Q: The target is a nucleotidyltransferase from the Terrabacteria group: MDKQQSQDLIEQIKEFLKAIDAQEAILFGSRARGDAIETSDVDLIIIDDKFADIPFPRRLIFLSEHWNLSYFLEALPYTRKEFEKLAKTRGVINDAIKHGIRIKAA

The starting antibody Fv, numbered sequentially along each chain, is: VH: QVQLVQSGAEVKKPGASVKVSCKASGYNFSRGNISWVRQAPGQGLEWMGVILPQLATLYAQKLQGRVTMTTDTSTSTAYMELRSLRSDDTAVYYCARLKLSVMDVWGQGTTVTVSS VL: DIQMTQSPSSLSASVGDRVTITCRASEDVRKWLSWYQQKPGKAPKLLIYAASSLQTGVPSRFSGSGSGTDFTLTISSLQPEDFATYYCQQYYNLFTFGQGTKLEIK

Backbone model:
């Protein structure tokens, strides 16, 4: 929405990624396009290879134990291999690559 | 002392809905995941779903489309609503706190009877 | 779905006996296995998590072992208050309970 709110959100997401020791994320959807409203979800692809031996529902439970922001999180937690495979077959992933904001934990 | 206190017993007719409440106390509810489990008379425990606040709700496949689980953080209360009730939905319904994926604290149970 | 099969379905034992209950998963659940005790008319009570970790306040006569697909709950010296139904539960991929093992006084 507002430029300051977008920068604050990106910084909060960086702090979240550090807290879970995650490699990188892609912010996509309305928050990345700039047409979000105050109640809009935060849409994140989270890429980390520690997910390799963790079933998808258990990944979500893990994220829920660390997500402390006031936004609803629409999370897509993938390994790099899974992400690269889905990028070839899923339009939403391909769109996130083209139009999303890449966020790396420093 | 961590406690989960559930709403009272309910008698319903087939086709109705039921909404069971689960009020938490003694811990910070905002980070507490709540799971729901039911037990039909003389039967074992059946997992129904879990609320992951601000992230997702995961439901058992069997119940997908008939169940809604919600929370109200201002009252530290979780809710489970089961719609289109059938006689085989007769059970005791439990809420349980999910901490590190483990159900470490349970409510006292709510008996729901579905009969004509 | 991961299926959990308990053995035996029921057993009779005397106070002072050593009791062993087993739980088999249909697929590798690593160590993500918990055990619960339930007395008639009461809510389940957590005994063991992560296959072998004893929950706070649970007597040391209870112990758990195993990993992968085969798990064991042991009560080293049965007490009168241990007559109950016992459930295993995997929490590796969503949640599945075993069918229960009823432990009765001989």
């Amino acid at each position: 929405m507002d430029k300051q709110q977008s920068q604050d959100l990106i910084e909060q997401i960086k702090e979240f990624l550090k807290a879970i020791d995650a490699q990188e994320a892609i912010l996509f959807g309305s928050r990345a396009r700039g047409d979000a409203i105050e109640t809009s979800d935060v849409d994140l692809i989270i890429i980390d290879d520690k997910f390799a031996d963790i079933p998808f529902p258990r990944r979500l439970i893990f994220l829920s134990e660390h997500w402390n922001l006031s936004y609803f999180l629409e999370a897509l937690p993938y390994t790099r291999k899974e992400f690269e495979k889905l990028a070839k077959t899923r339009g939403v992933i391909n769109d996130a690559i083209k139009h999303g904001i890449r966020i790396k934990a420093a | 002392q961590v406690q989960l206190v559930q709403s009272g017993a309910e008698v319903k007719k087939p086709g109705a809905s039921v909404k069971v409440s689960c009020k938490a106390s003694g811990y910070n509810f905002s980070r507490g995941n709540i799971s729901w489990v039911r037990q039909a008379p003389g039967q074992g425990l059946e997992w129904m779903g879990v609320i992951l606040p601000q992230l997702a709700t995961l439901y058992a496949q069997k119940l997908q489309g008939r169940v809604t689980m919600t929370t109200d953080t201002s009252t530290s209360t979780a809710y489970m609503e089961l719609r289109s009730l059938r006689s085989d939905d007769t059970a005791v319904y439990y809420c349980a706190r999910l901490k590190l994926s483990v159900m470490d604290v349970w409510g006292q149970g709510t008996t729901v009877t579905v009969s004509s | 779905d991961i299926q959990m099969t308990q053995s035996p379905s029921s057993l009779s034992a005397s106070v002072g006996d050593r009791v062993t209950i087993t739980c088999r998963a249909s697929e590798d659940v690593r160590k993500w296995l918990s055990w619960y005790q339930q007395k008639p008319g009461k809510a389940p009570k957590l005994l063991i998590y992560a296959a072998s970790s004893l929950q706070t306040g649970v007597p040391s006569r209870f112990s758990g072992s195993g990993s992968g697909t085969d798990f064991t709950l042991t009560i080293s010296s049965l007490q009168p208050e241990d007559f109950a139904t016992y459930y295993c539960q995997q929490y590796y991929n969503l949640f599945t309970f075993g069918q229960g093992t009823k432990l009765e006084i001989k």

Where do they meet?

A: Heavy Leu52 and Leu55 cover a helical target patch around Leu60, Ile61, Leu63 and Ser64, while the light chain meets target Asp53, Pro55, Pro57 and Arg58. All structures and outcomes here are computed, not measured. Each design is compared with its parent, the best so far.

Q: What does heavy p.Arg31Lys/light p.Arg30Ile do?

A: It ranks far worse. In the parent, heavy Arg31 hydrogen-bonds to the target's Glu65 backbone, and light Arg30 forms a salt bridge with target Asp53. Isoleucine cannot pair charges, but with no reliable pose, neither substitution can be singled out.

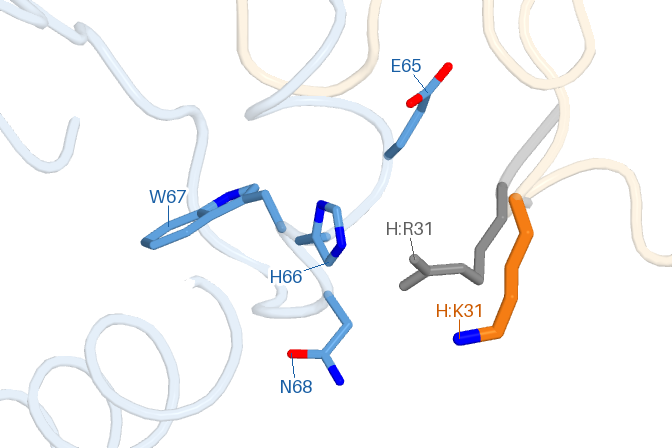
Heavy p.Arg31Lys near target Glu65 and Asn68, with the old side chain gray, the new orange and the target blue. The close-ups each come from a single predicted structure, whose polar contacts are dashed; the text follows the consensus of the predictions, so the two can differ.

Q: And heavy p.Leu55Ala/light p.Asn93Asp?

A: Binding is far less likely, by the model, and the pose is uncertain. Heavy Leu55 contacts target Leu60, Leu63, Ser64 and Leu73, a surface alanine is probably too short to cover. Aspartate adds charge where light Asn93 meets target Pro55.

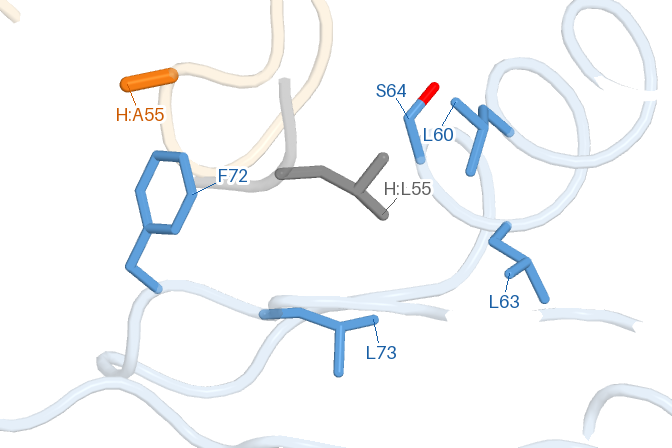
Heavy p.Leu55Ala beside target Leu60, Leu63 and Leu73.

Q: What about heavy p.Leu52Phe/p.Leu55Pro?

A: This ranks far worse, with no dependable placement. Heavy Leu52 fits against target Leu60, Ile61 and Ser64. A ring may crowd that spot, while proline may distort CDR-H2.

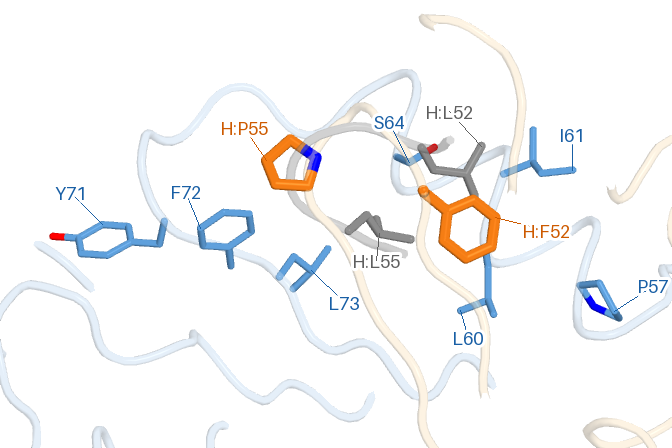
Heavy p.Leu52Phe/p.Leu55Pro with target Leu60, Ile61 and Leu73.

Q: And heavy p.Leu52Phe/light p.Arg30His?

A: A much weaker binder is expected, its pose unresolved. Phenylalanine may again be too bulky, but histidine, shorter and mostly neutral, could also forfeit the salt bridge to target Asp53.

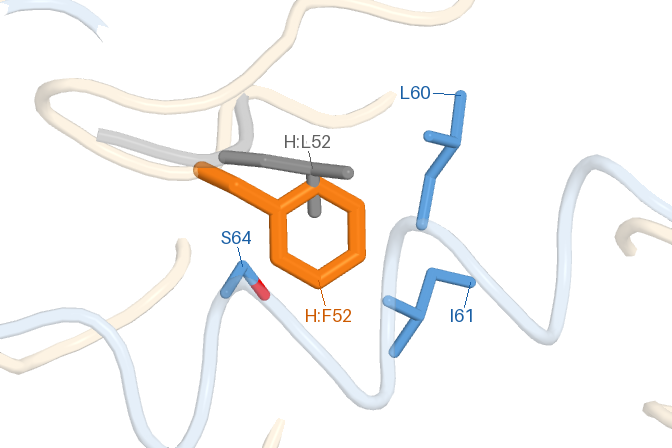
Heavy p.Leu52Phe against target Leu60, Ile61 and Ser64.

Q: How does heavy p.Pro53Ala/light p.Trp32Tyr fare?

A: It ranks better and becomes the parent. Light Tyr32 lies against target Arg58 as tryptophan does; aromatic rings suit arginine's flat, charged end. Heavy position 53 has no stable contact either way.

Heavy Ser101 gains a hydrogen bond to target Arg58, and heavy Arg31 switches from the target's Glu65 backbone to Asn68's. Heavy Gln54 loses target Ser70, and heavy Leu55 loses target Leu60. Which substitution helps is unclear.

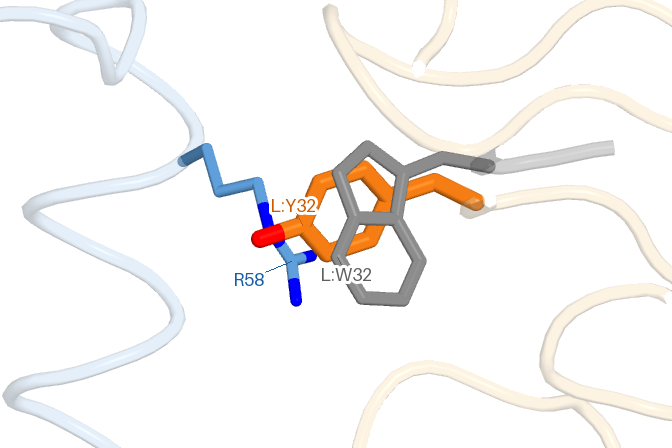
Light p.Trp32Tyr beside target Arg58.

Q: What happens with heavy p.Leu100Gln/p.Ser101Tyr?

A: The pair is predicted to weaken binding greatly. Both positions keep their backbone hydrogen bonds to target Glu65. Heavy Tyr101 rests on target Arg58, Ile61 and Phe62 but loses serine's side-chain bonds to Arg58 and Glu65, for which packing may not compensate.

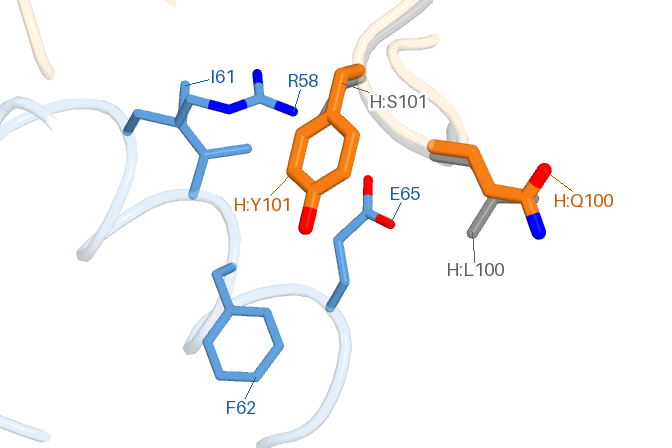
Heavy p.Leu100Gln/p.Ser101Tyr with target Arg58, Ile61, Phe62 and Glu65.

Q: And heavy p.Leu55Asn/p.Ser101Gly?

A: It ranks far worse. Heavy Asn55 meets target Phe72 instead of Leu63, Ser64, Trp67 and Leu73, perhaps because an amide suits that largely nonpolar patch poorly. Heavy Gly101 only grazes target Arg58 and Glu65, and heavy Gln54 loses its backbone pairing with target Leu73.

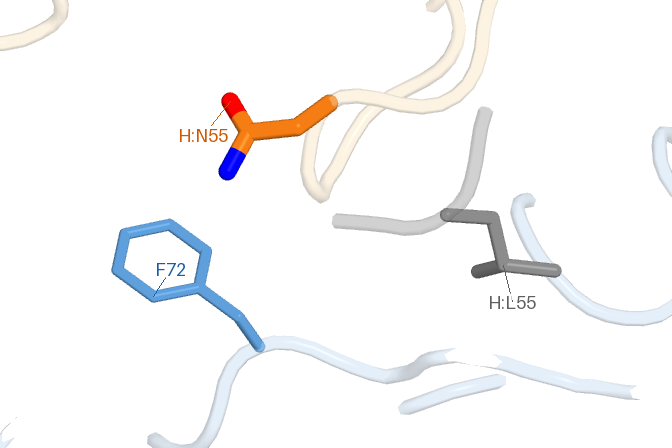
Heavy p.Leu55Asn beside target Phe72.

Q: What of heavy p.Leu52Ala/light p.Tyr92Asn?

A: By the model, this design is far less likely to bind, and its position is unsettled. Alanine probably leaves a gap over target Leu60 and Ile61. Asparagine may be too short to replace light Tyr92, which touches target Pro55 and hydrogen-bonds to the Asp53 backbone.

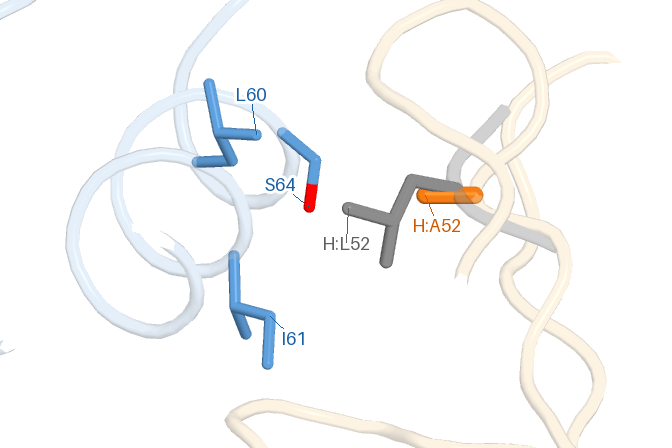
Heavy p.Leu52Ala near target Leu60, Ile61 and Ser64.

Q: How about heavy p.Ser101Gln/light p.Asn93Thr?

A: It ranks worse. Light Thr93 preserves the contact with target Pro55. Heavy Gln101 still hydrogen-bonds to target Arg58 but no longer to Glu65, a plausible cost.

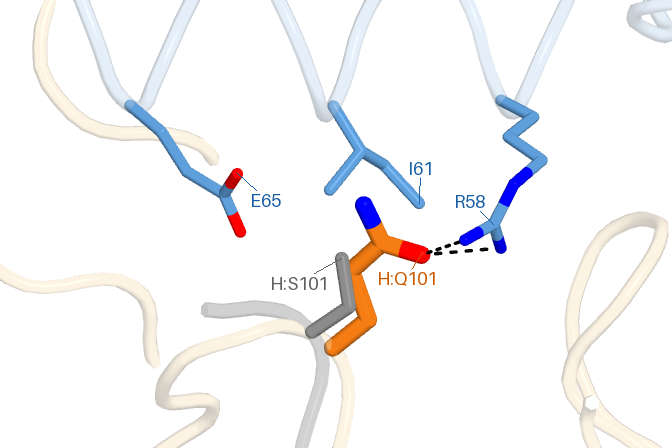
Heavy p.Ser101Gln with target Arg58, Ile61 and Glu65.

Q: And heavy p.Leu55Trp/light p.Tyr32Gln?

A: Predicted binding weakens sharply, and no trustworthy pose emerges. Tryptophan may overfill the space by target Leu63 and Leu73, while glutamine removes the ring against target Arg58.

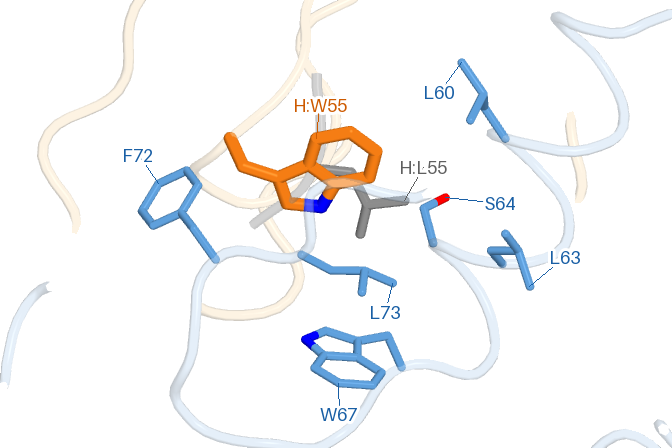
Heavy p.Leu55Trp among target Leu63, Trp67 and Leu73.

Q: What does heavy p.Leu55Met/p.Ala56Gly do?

A: It is predicted to strengthen binding, and both substitutions carry forward. Heavy Met55 keeps target Leu63, Ser64 and Leu73, exchanging Trp67 for Leu60; its flexible, nonpolar chain may fit more comfortably. Heavy Gly56 brushes target Phe72, where alanine has no lasting contact, and heavy Leu58 gains target Ile61.

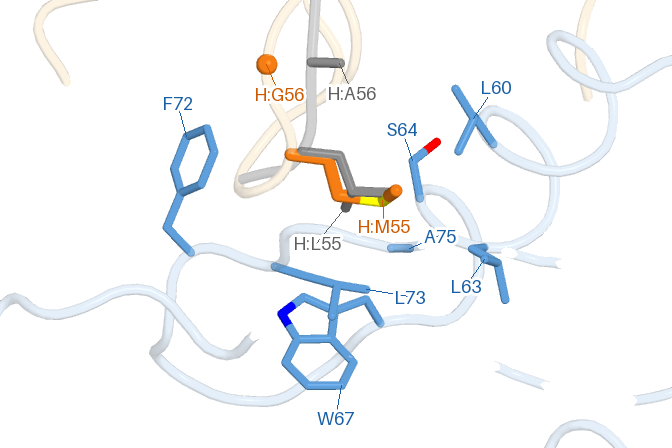
Heavy p.Leu55Met/p.Ala56Gly with target Leu60, Leu63, Phe72 and Leu73.

Q: And heavy p.Gly56Pro/p.Leu100Ser?

A: This is expected to be a stronger binder and becomes the parent. Heavy Pro56 now sits against target Phe72 and may also stiffen the loop. Heavy Ser100 keeps the backbone bond to target Glu65, which needs no leucine side chain.

There are losses too: heavy Arg31's bond to target Asn68, heavy Leu58's contact with target Pro57, and heavy Ser101's side-chain bond to target Glu65.

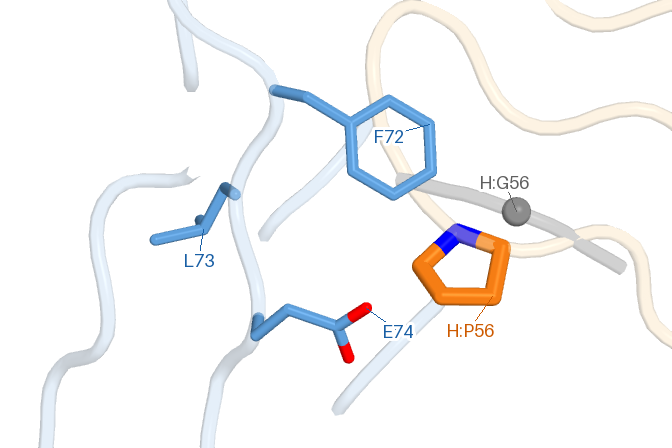
Heavy p.Gly56Pro beside target Phe72, Leu73 and Glu74.

Q: What about heavy p.Leu52Val/p.Ser101Phe?

A: It ranks far worse and cannot be placed reliably. Valine may fall short of leucine's reach toward target Leu60 and Ile61, and phenylalanine lacks the hydroxyl that bonds to target Arg58.

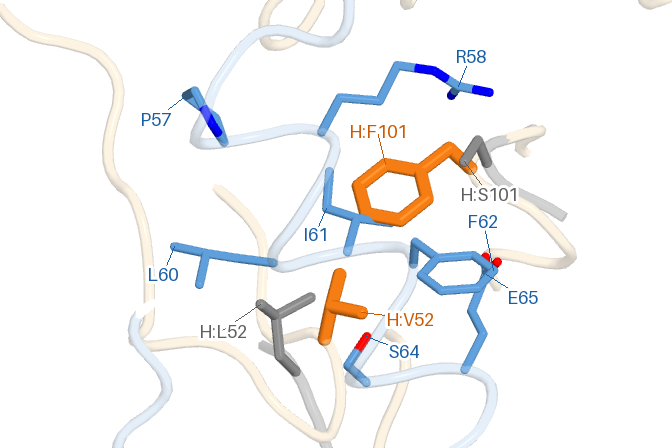
Heavy p.Leu52Val/p.Ser101Phe near target Arg58, Leu60, Ile61 and Glu65.

Q: How does heavy p.Met55Val/light p.Leu94Tyr fare?

A: A weaker binder is expected. The shorter heavy Val55 misses target Leu60, while light Tyr94 retains target Pro57. Heavy Leu52 also loses target Ser64, and heavy Ser101 its backbone bond to target Glu65.

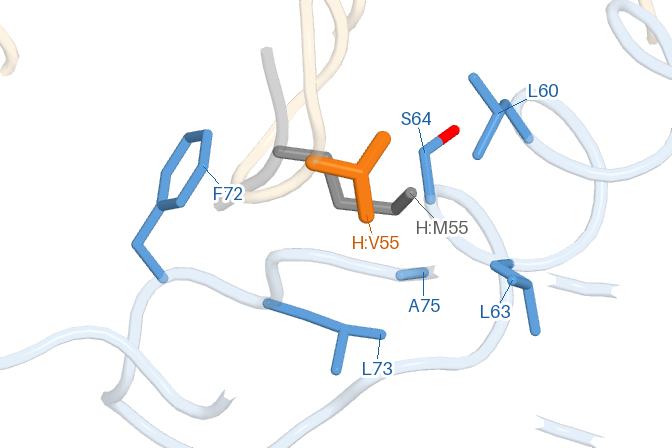
Heavy p.Met55Val among target Leu60, Leu63 and Leu73.

Q: And heavy p.Leu98Ser/light p.Leu94Tyr?

A: It ranks about the same, so the parent stays. Heavy position 98 gives up only a glancing contact with target Ile61. Light Tyr94 again meets target Pro57, and heavy Ser101 again loses its backbone bond, suggesting that valine accounts for the previous design's decline.

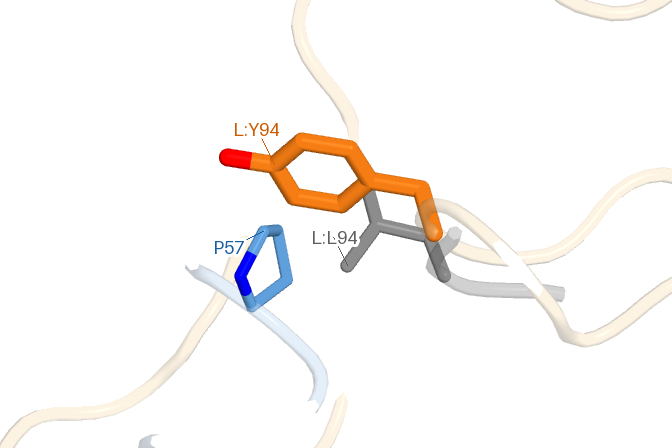
Light p.Leu94Tyr beside target Pro57.

Q: Which design is best overall?

A: The one carrying heavy p.Pro53Ala/p.Leu55Met/p.Ala56Pro/p.Leu100Ser and light p.Trp32Tyr. It ranks far better than the start, with a confidently predicted interface: VH: QVQLVQSGAEVKKPGASVKVSCKASGYNFSRGNISWVRQAPGQGLEWMGVILAQMPTLYAQKLQGRVTMTTDTSTSTAYMELRSLRSDDTAVYYCARLKSSVMDVWGQGTTVTVSS VL: DIQMTQSPSSLSASVGDRVTITCRASEDVRKYLSWYQQKPGKAPKLLIYAASSLQTGVPSRFSGSGSGTDFTLTISSLQPEDFATYYCQQYYNLFTFGQGTKLEIK

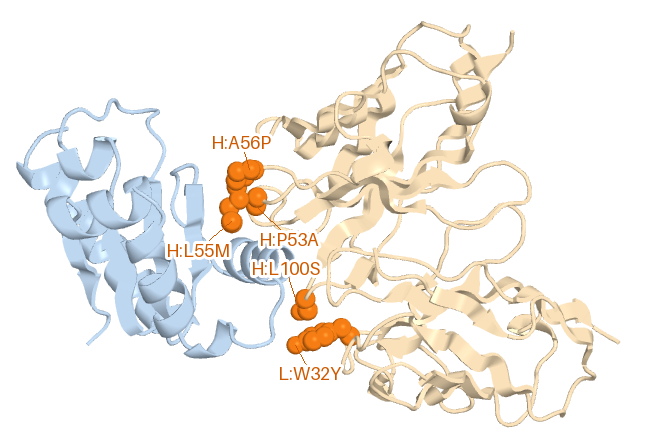
The final complex, target pale blue and binder pale orange, with side chains that differ from the start as orange spheres.

Q: What does this target want from a binder?

A: The predictions favor a nonpolar CDR-H2 face: heavy Leu52 and Met55 over target Leu60 and its neighbors, and heavy Pro56 against target Phe72. Around it, heavy Asn33 hydrogen-bonds to target Ser64, heavy Gln54 pairs backbones with target Leu73, and the CDR-H3 backbone holds target Glu65.

They also favor small, polar heavy Ser101 and aromatic light Tyr32 at target Arg58, with light Tyr92 through Phe95 covering target Pro55, Pro57 and Ile61. Heavy 98 and light 94 appear more tolerant.

They disfavor designs that replace heavy Leu52, heavy Ser101 or light Arg30, or put short, polar or very bulky residues at heavy 55. Since substitutions come in pairs, each single-position preference remains an inference.